# A nanobody interface with a KH-domain protein

The starting design was a 118-residue nanobody (VHH) set against a predicted RNA-binding KH-domain protein from Methanopyri. Every structure and every judgement of binding here came from computation, not measurement. Numbering is sequential along each chain, without an antibody scheme.

Target: MTQVKRLSGKERRALRARAVLLDPVVRIGKKGLTSGVIQEVDRQLEERGLIKVRFERNILRRYDRKELAEELARKVNAELIDVRGRTAVLFRPREGWRRFHGLSR

Starting binder: QVQLVESGGGLVQAGGSLRLSCAASRSLSSLLNMGWYRQAPGKQRELVADIYFDSITVYADSVKGRFTIARDNAKNTAYLQMNSLKPEDTAVYYCNAVPLRSNSGPLWGQGTQVTVSS

Here is the predicted structure of the unmutated complex.
């Protein structure tokens, strides 16, 4: 069992600073946090560990971005690192217990 | 485009040590993380150790306390120090990295064999 679920304040600040350069890997539109969106965010976290998601304007007319980001983080068991503009940054260290495609590269 | 080259594998007796290296063709600052996976015959590939940027490390439970991952930015190289090796550590070890600014998936090294004899 890894012990990296909780981040120090220093670690959080370091991740936030570096995450500015990330490109969003998931876009979340008017349908919200569907099971499909949650599964894709989970998959991206499993592959990358630190990801940025983008909320489309149409969902933000209906929901607060901070509340959406917090709910997403809970659903995928990730640390919420940053919320700014229409983006949120999530961290869940890769754990390696998930299946990987064999030797394809 | 980043290329990863592993080295440092080999045959070692149980209880021994090995140090794997993974040299990147570009600055490590262009990578989100570097890590090692391993795959033993007939088993699935598993994460062994991961380092995000230069400070946040993660280890599989099976290697915690025995393996240490670190970066040397001057040499564009990550290292996996493997101590107290056991026969069950026998596997091909693959270096892996995720580009910071790419939408492509992880990059993989060619693999290096580690064999631990009893």
């Amino acid at each position: 069992m890894t012990q990296v679920k909780r981040l120090s304040g220093k670690e959080r600040r370091a991740l936030r600073a570096r995450a500015v350069l990330l490109d969003p890997v998931v876009r979340i539109g008017k349908k919200g946090l569907t099971s499909g969106v949650i599964q894709e965010v989970d998959r991206q976290l499993e592959e990358r560990g630190l990801i940025k998601v983008r909320f489309e304007r149409n969902i933000l007319r209906r929901y607060d971005r901070k509340e959406l980001a917090e709910e997403l983080a809970r659903k995928v068991n990730a640390e919420l690192i940053d919320v700014r503009g229409r983006t949120a940054v999530l961290f869940r260290p890769r754990e390696g217990w998930r299946r990987f495609h064999g030797l394809s590269r | 485009q980043v290329q990863l080259v592993e080295s440092g594998g080999g045959l070692v007796q149980a209880g021994g040590s090995l140090r794997l290296s993974c040299a990147a063709s570009r600055s490590l600052s262009s990578l989100l993380n570097m890590g090692w996976y391993r795959q033993a015959p007939g088993k699935q590939r598993e994460l062994v150790a991961d380092i995000y940027f230069d400070s946040i490390t993660v280890y599989a439970d099976s290697v915690k306390g025995r393996f240490t991952i670190a970066r040397d930015n001057a040499k564009n190289t990550a290292y996996l120090q493997m101590n107290s090796l056991k026969p069950e550590d026998t596997a091909v070890y693959y270096c892996n990295a995720v580009p910071l600014r790419s939408n492509s998936g992880p990059l993989w090294g060619q693999g290096t064999q580690v064999t631990v004899s009893s």

The binder's CDR1 lay against target Arg48 and Leu50, CDR2 stretched from the helix bearing Leu15 and Arg18 to Phe91 and Arg94, and CDR3 met Leu21, Glu47 and Arg48. Framework residues reached target Arg94 and Glu95.

## The surface around target Arg48 and Arg94

The first variant combined L32G, Y52K and P106L. Binder Leu32 had rested on target Arg48 and Leu50, and Pro106 on Glu47, while Tyr52 had covered Gly49, Phe91 and Pro93 and hydrogen-bonded to the Arg94 backbone. With these replacements, the binder was predicted to hold the target far less firmly. No reliable pose emerged, and no single replacement could be blamed.

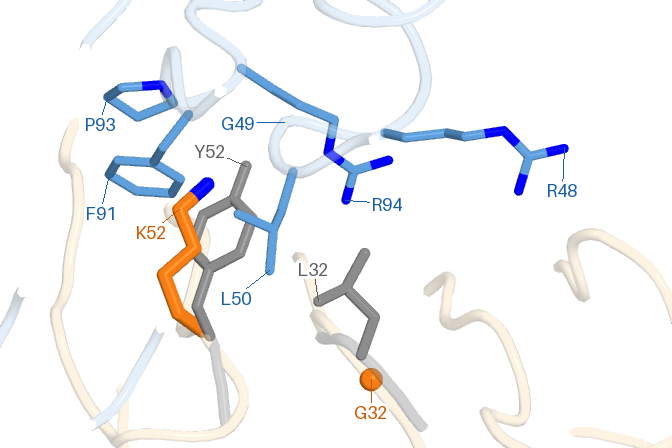
Y52K and L32G laid onto the earlier pose near target Arg48, Leu50 and Phe91, with old side chains gray, new ones orange and target residues blue. Each close-up shows one of several predicted models, with close polar atoms joined by dashes; only those that persist from model to model count as bonds in the text.

N33Y enlarged a CDR1 residue that had only grazed target Arg94. The variant was expected to bind less avidly than the current lead, still the starting design. Its placement was uncertain, perhaps because the ring was hard to accommodate.

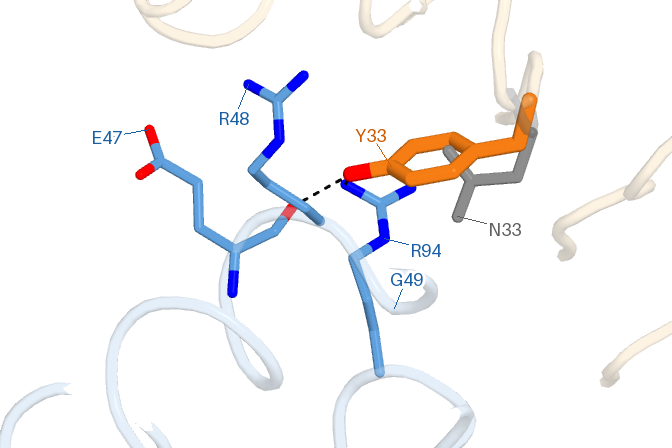
N33Y near target Arg48 and Arg94.

Y52W replaced the binder tyrosine lying across target Gly49, Phe91 and Pro93. The computed effect on binding was neutral. Tryptophan kept Gly49 and Phe91 but lost Pro93 and the Arg94 hydrogen bond, while binder Leu100 gained a backbone bond to Arg48. Another aromatic ring apparently sufficed.

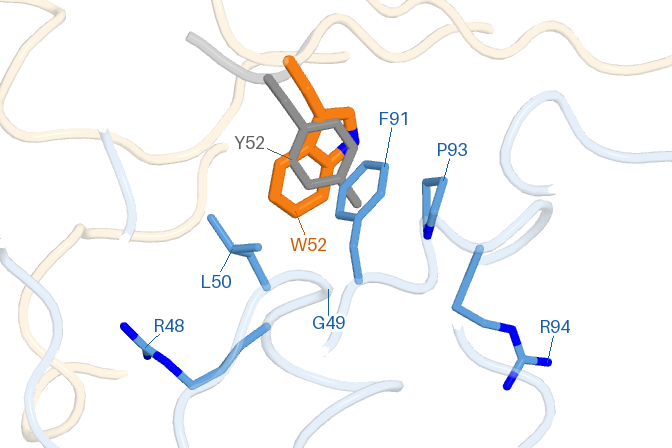
Y52W beside target Gly49, Phe91 and Arg94.

S104Y altered a CDR3 serine whose backbone bonded to target Arg48. The prediction was that it left binding essentially unchanged. Tyrosine merely brushed Arg48, and binder Tyr52 lost target Pro93, suggesting that neither earlier contact was essential.

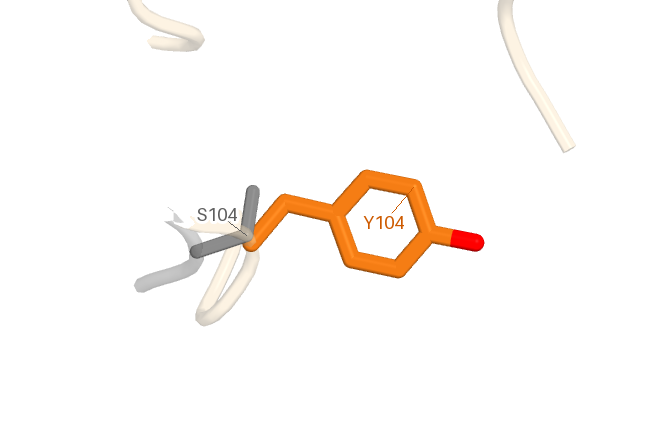
S104Y, with no target residue close enough to be drawn.

L32Q put an amide in place of the binder leucine resting on target Arg48 and Leu50. In the model, the target found this variant a far tighter partner, and it became the current lead. Gln32 hydrogen-bonded to the backbone of both residues, and binder Tyr52 exchanged target Pro93 for Leu50. The amide probably satisfied main-chain groups that leucine could only cover.

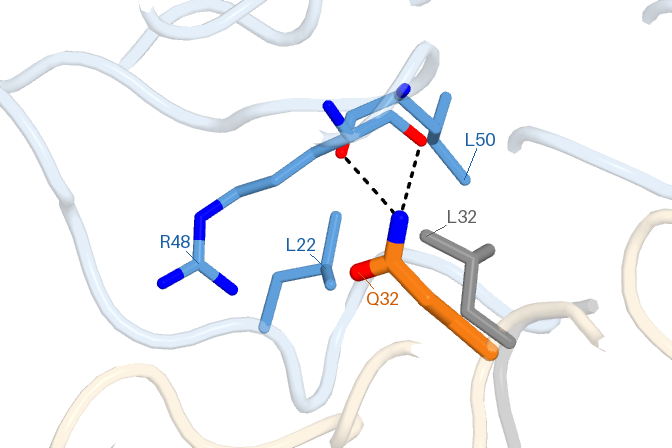
L32Q beside target Leu22, Arg48 and Leu50.

## The Arg18 helix and the CDR3 contacts

D54L removed a CDR2 aspartate that formed a salt bridge with target Arg18. Once it was made, the binder was predicted to grip about as tightly as the current lead. Leucine scarcely reached Arg18, and binder Arg101 lost its bridge to target Asp23. These charge pairs seemed to contribute little, as is common near solvent.

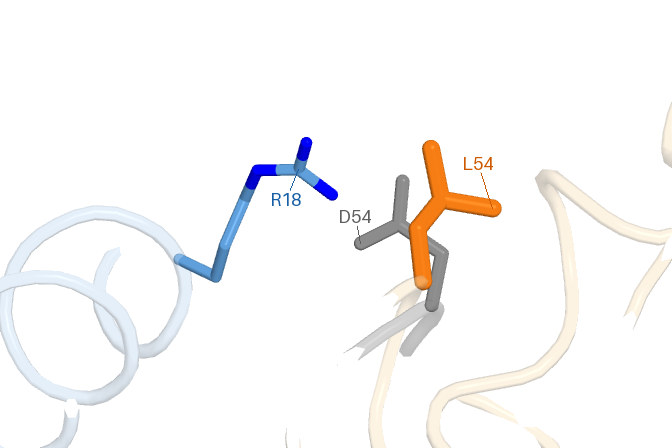
D54L beside target Arg18.

G35E, V98I and L100W came together. Binder Gly35 had lain just within reach of target Arg94, Val98 against Arg48 and Leu100 against Leu21. This binder held the target far less firmly in the prediction. It had no dependable pose; crowding was plausible, since each replacement added bulk.

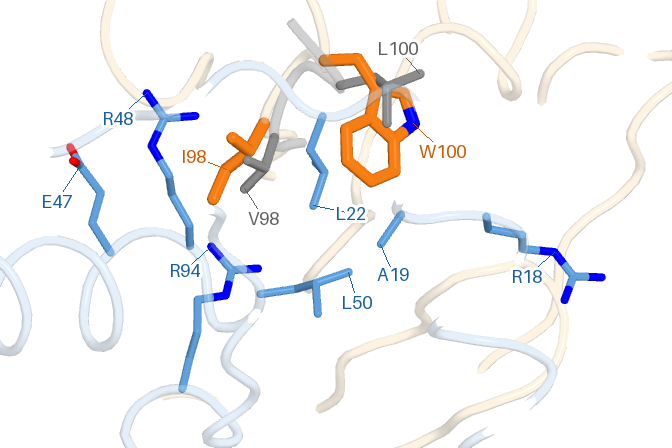
L100W and V98I laid onto the earlier pose near target Leu22, Arg48 and Leu50.

V98A shortened the binder valine resting against target Arg48. The variant was expected to bind far less avidly than the current lead. Alanine only skimmed target Glu47, and the pose shifted: binder Gln32 and Pro99 gained contacts with Arg48, but Leu47 left Arg94 and Tyr52 left Leu50. Valine's branches probably helped seat the binder.

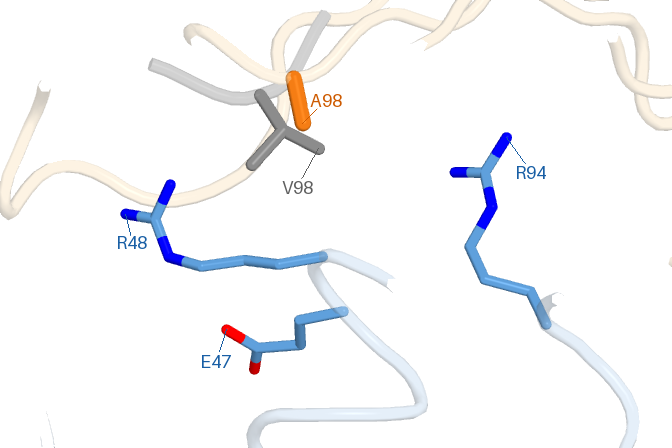
V98A near target Glu47, Arg48 and Arg94.

S102Y enlarged a CDR3 serine touching target Asp23. Its predicted effect was neutral. The ring lay against target Val25 and Arg48 instead, apparently trading one peripheral contact for others.

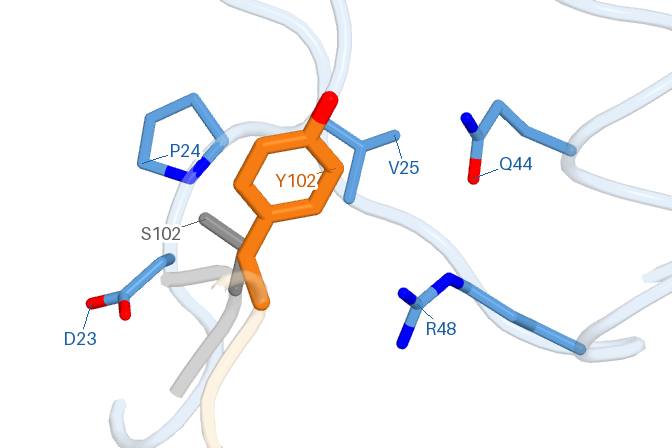
S102Y near target Asp23, Val25 and Arg48.

S55I replaced a CDR2 serine that had no persistent target contact. The computation suggested that it strengthened binding, and this variant, retaining Gln32, became the current lead. Isoleucine settled against target Ala14 and Arg18, probably burying the helix's methyl and methylene groups. The pose also shifted, bringing binder Gln32 against target Leu50 and taking Phe53 off Leu15.

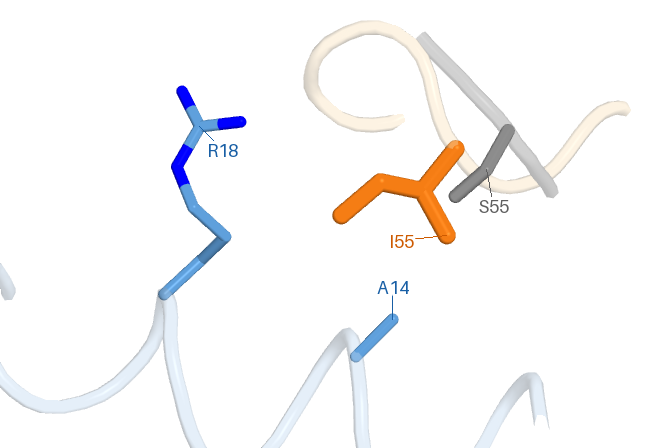
S55I beside target Ala14 and Arg18.

N33Y, I55L and S102W were then combined. Binder Asn33 had grazed target Arg48 and Arg94, Ile55 had covered Ala14 and Arg18, and Ser102 had skirted Asp23 through Val25 and Arg48. The target was predicted to find this a far looser partner. Tyr33 bonded to target Arg94 and the Glu47 backbone, Trp102 met Asp23 and Val25, and Leu55 left the helix for Leu103. Other contacts formed, but binder Glu46 lost its salt bridge to target Arg99. Tyr33 was a suspect, given its earlier result, though the replacements could not be separated.

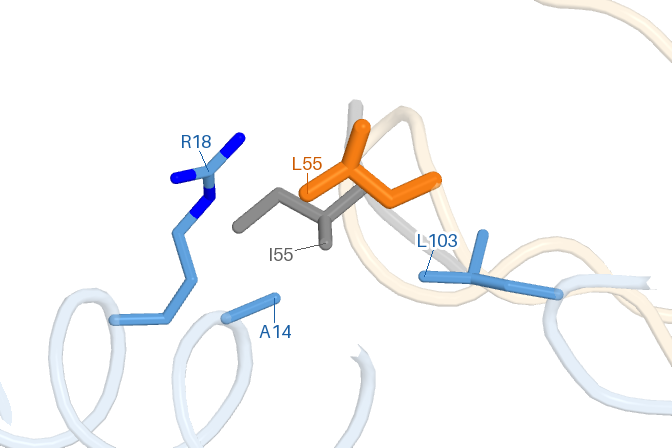
I55L near target Ala14, Arg18 and Leu103.

P99Y replaced a CDR3 proline in marginal contact with target Arg48. Once it was made, the modelled grip was about as tight as the current lead's. The new residue bonded to Arg48 through its backbone, and the bridge from binder Glu46 to target Arg99 disappeared. The ring itself seemed to add nothing.

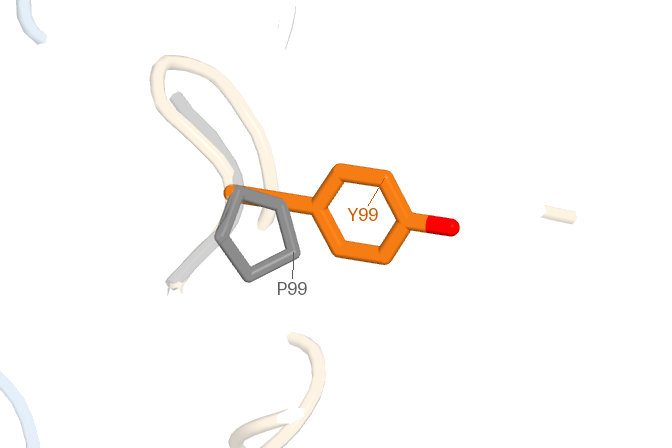
P99Y, with no target residue near enough to be drawn.

## CDR2 and its neighbouring loops

The next variant carried D50Y, Y52D and R101M. Binder Asp50 had paired with target Arg94, Tyr52 had covered Gly49, Leu50 and Phe91 while bonding to the Arg94 backbone, and Arg101 had lightly touched Asp23 and Arg48. With these, the predicted hold was far less firm. No trustworthy pose was found; losing both the salt bridge and the ring at 52 was a plausible cause.

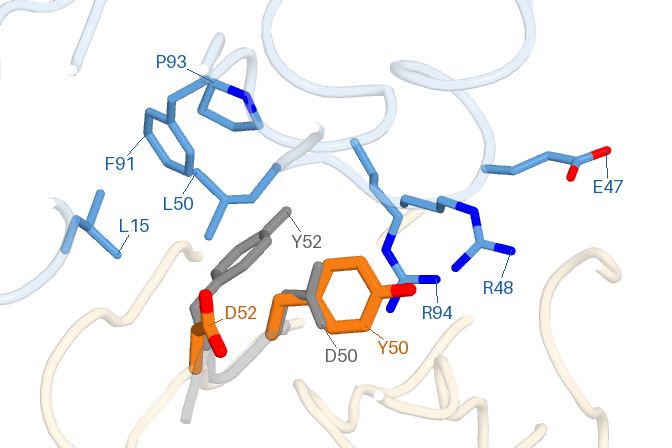
Y52D and D50Y laid onto the earlier pose near target Leu50, Phe91 and Arg94.

N33H replaced the binder asparagine at the fringe of target Arg48 and Arg94. The variant was expected to bind far less avidly than the current lead. Histidine pressed against both arginines and bonded to Arg94, but binder Glu46 lost target Arg99 and Tyr52 lost Leu50. As with tyrosine, a ring here may have disturbed the surrounding fit.

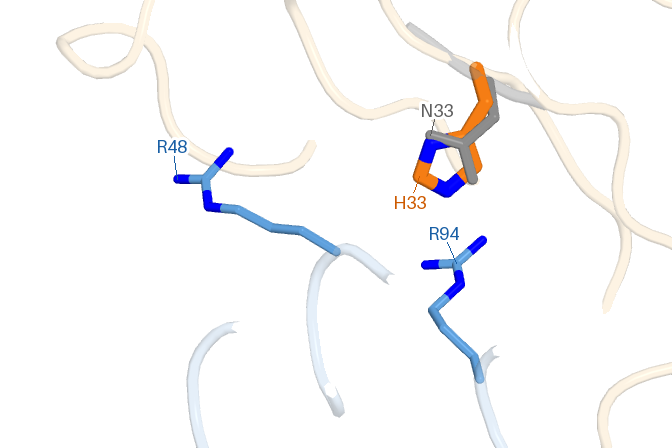
N33H beside target Arg48 and Arg94.

S102T added a methyl group to the binder serine skirting target Asp23 through Val25 and Arg48. The computed effect was neutral. Threonine touched Asp23 and Val25, again suggesting a tolerant edge position.

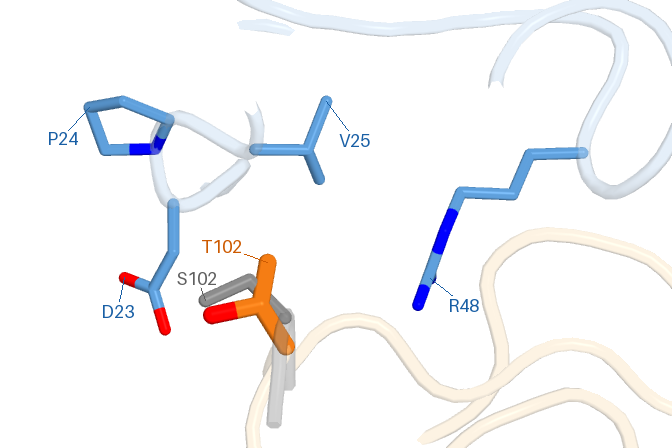
S102T near target Asp23, Pro24 and Val25.

Y52M replaced the binder tyrosine covering target Gly49, Leu50 and Phe91. The prediction was that it greatly weakened binding. Methionine reached the same residues but lacked the Arg94 backbone bond, and binder Gln32 lost its packing against Leu50. Because tryptophan had been tolerated without that bond in an earlier lead, the flat, rigid ring probably mattered more.

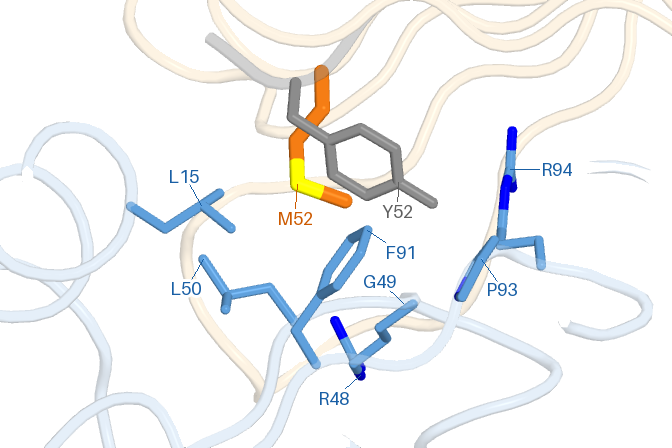
Y52M beside target Gly49, Leu50 and Phe91.

F53Q replaced a CDR2 phenylalanine lying against target Arg18 and Leu50. The target was modelled as finding this a far looser partner. Glutamine hydrogen-bonded to Arg18 but left Leu50, while binder Tyr52 also lost Leu50, and Asp54 and Ile55 lost Arg18. The ring seemed to support its neighbours' contacts as well as its own.

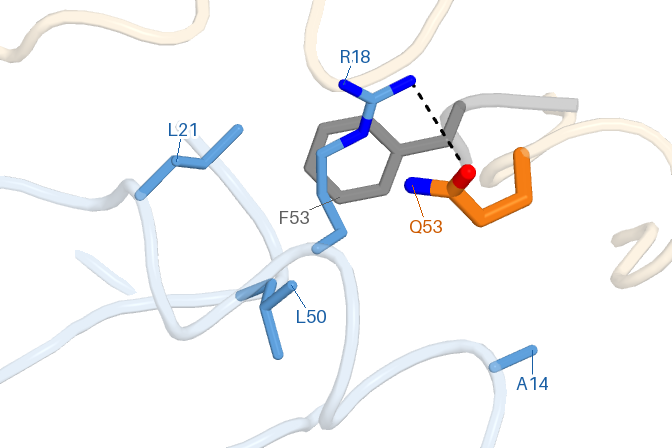
F53Q near target Arg18 and Leu50.

L31F, I56V and S102G were made together. Binder Leu31 had no lasting contact, Ile56 lay against target Glu11 and Leu15, and Ser102 skirted the Asp23 loop. Once they were made, the binder was predicted to grip more tightly than the current lead, and all three were kept. Phe31 remained out of contact, Val56 additionally reached target Phe100, Gly102 and Leu103, and the binder's new glycine bonded to Asp23 through its backbone. Binder Ile55 gained target Leu15 and Asn103 bonded to Arg48, although Gln32 no longer lay against Leu50. A closer fit was plausible, but no replacement could be credited alone.

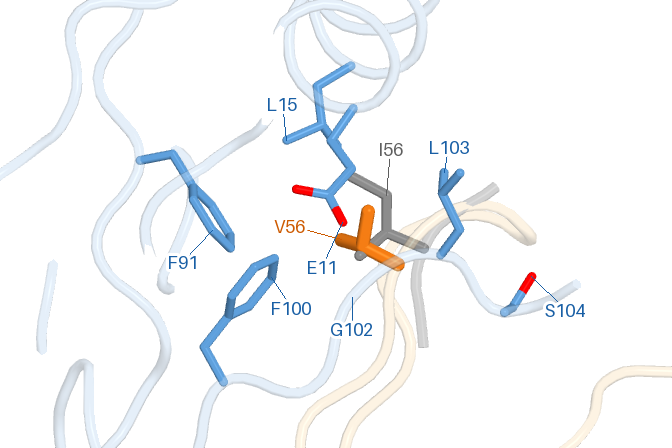
I56V among target Glu11, Leu15, Phe100 and Leu103.

## The assembled interface

This last variant, carrying L31F, L32Q, S55I, I56V and S102G, was the best overall and was predicted to bind far better than the starting design.

Final binder: QVQLVESGGGLVQAGGSLRLSCAASRSLSSFQNMGWYRQAPGKQRELVADIYFDIVTVYADSVKGRFTIARDNAKNTAYLQMNSLKPEDTAVYYCNAVPLRGNSGPLWGQGTQVTVSS

In its confidently modelled interface, binder residues 54 to 59 also made backbone hydrogen bonds along the target's tail, from Arg99 to Ser104.

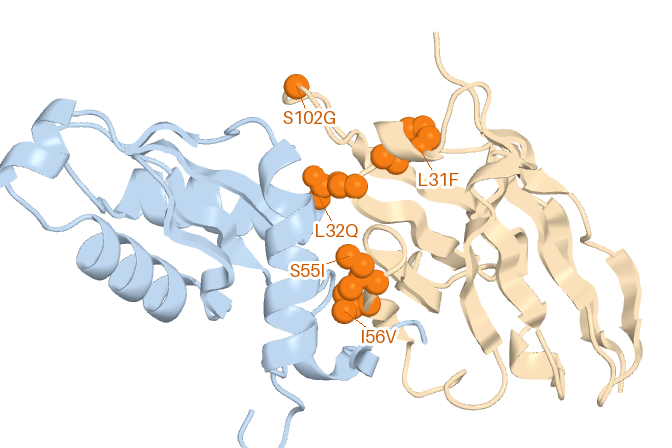
The final complex, with the target pale blue, the binder pale orange and side chains differing from the start as orange spheres.

The predictions favored a binder with glutamine at 32 to bond to the target's backbone at Arg48 and Leu50, an aromatic ring at 52 over Gly49 and Phe91, and phenylalanine at 53 against Arg18 and Leu50. They also favored branched hydrophobic side chains: isoleucine at 55 on the Ala14 helix and valine at 98 against Arg48. Binder Val56 and the Asp50 bridge to target Arg94 belonged to the best design, though neither was tested alone. Binder positions 54, 99, 102 and 104 tolerated the single replacements tried. The changes to avoid were adding a ring at 33, removing the ring at 52 or 53, and shrinking 98 to alanine, even where new hydrogen bonds appeared.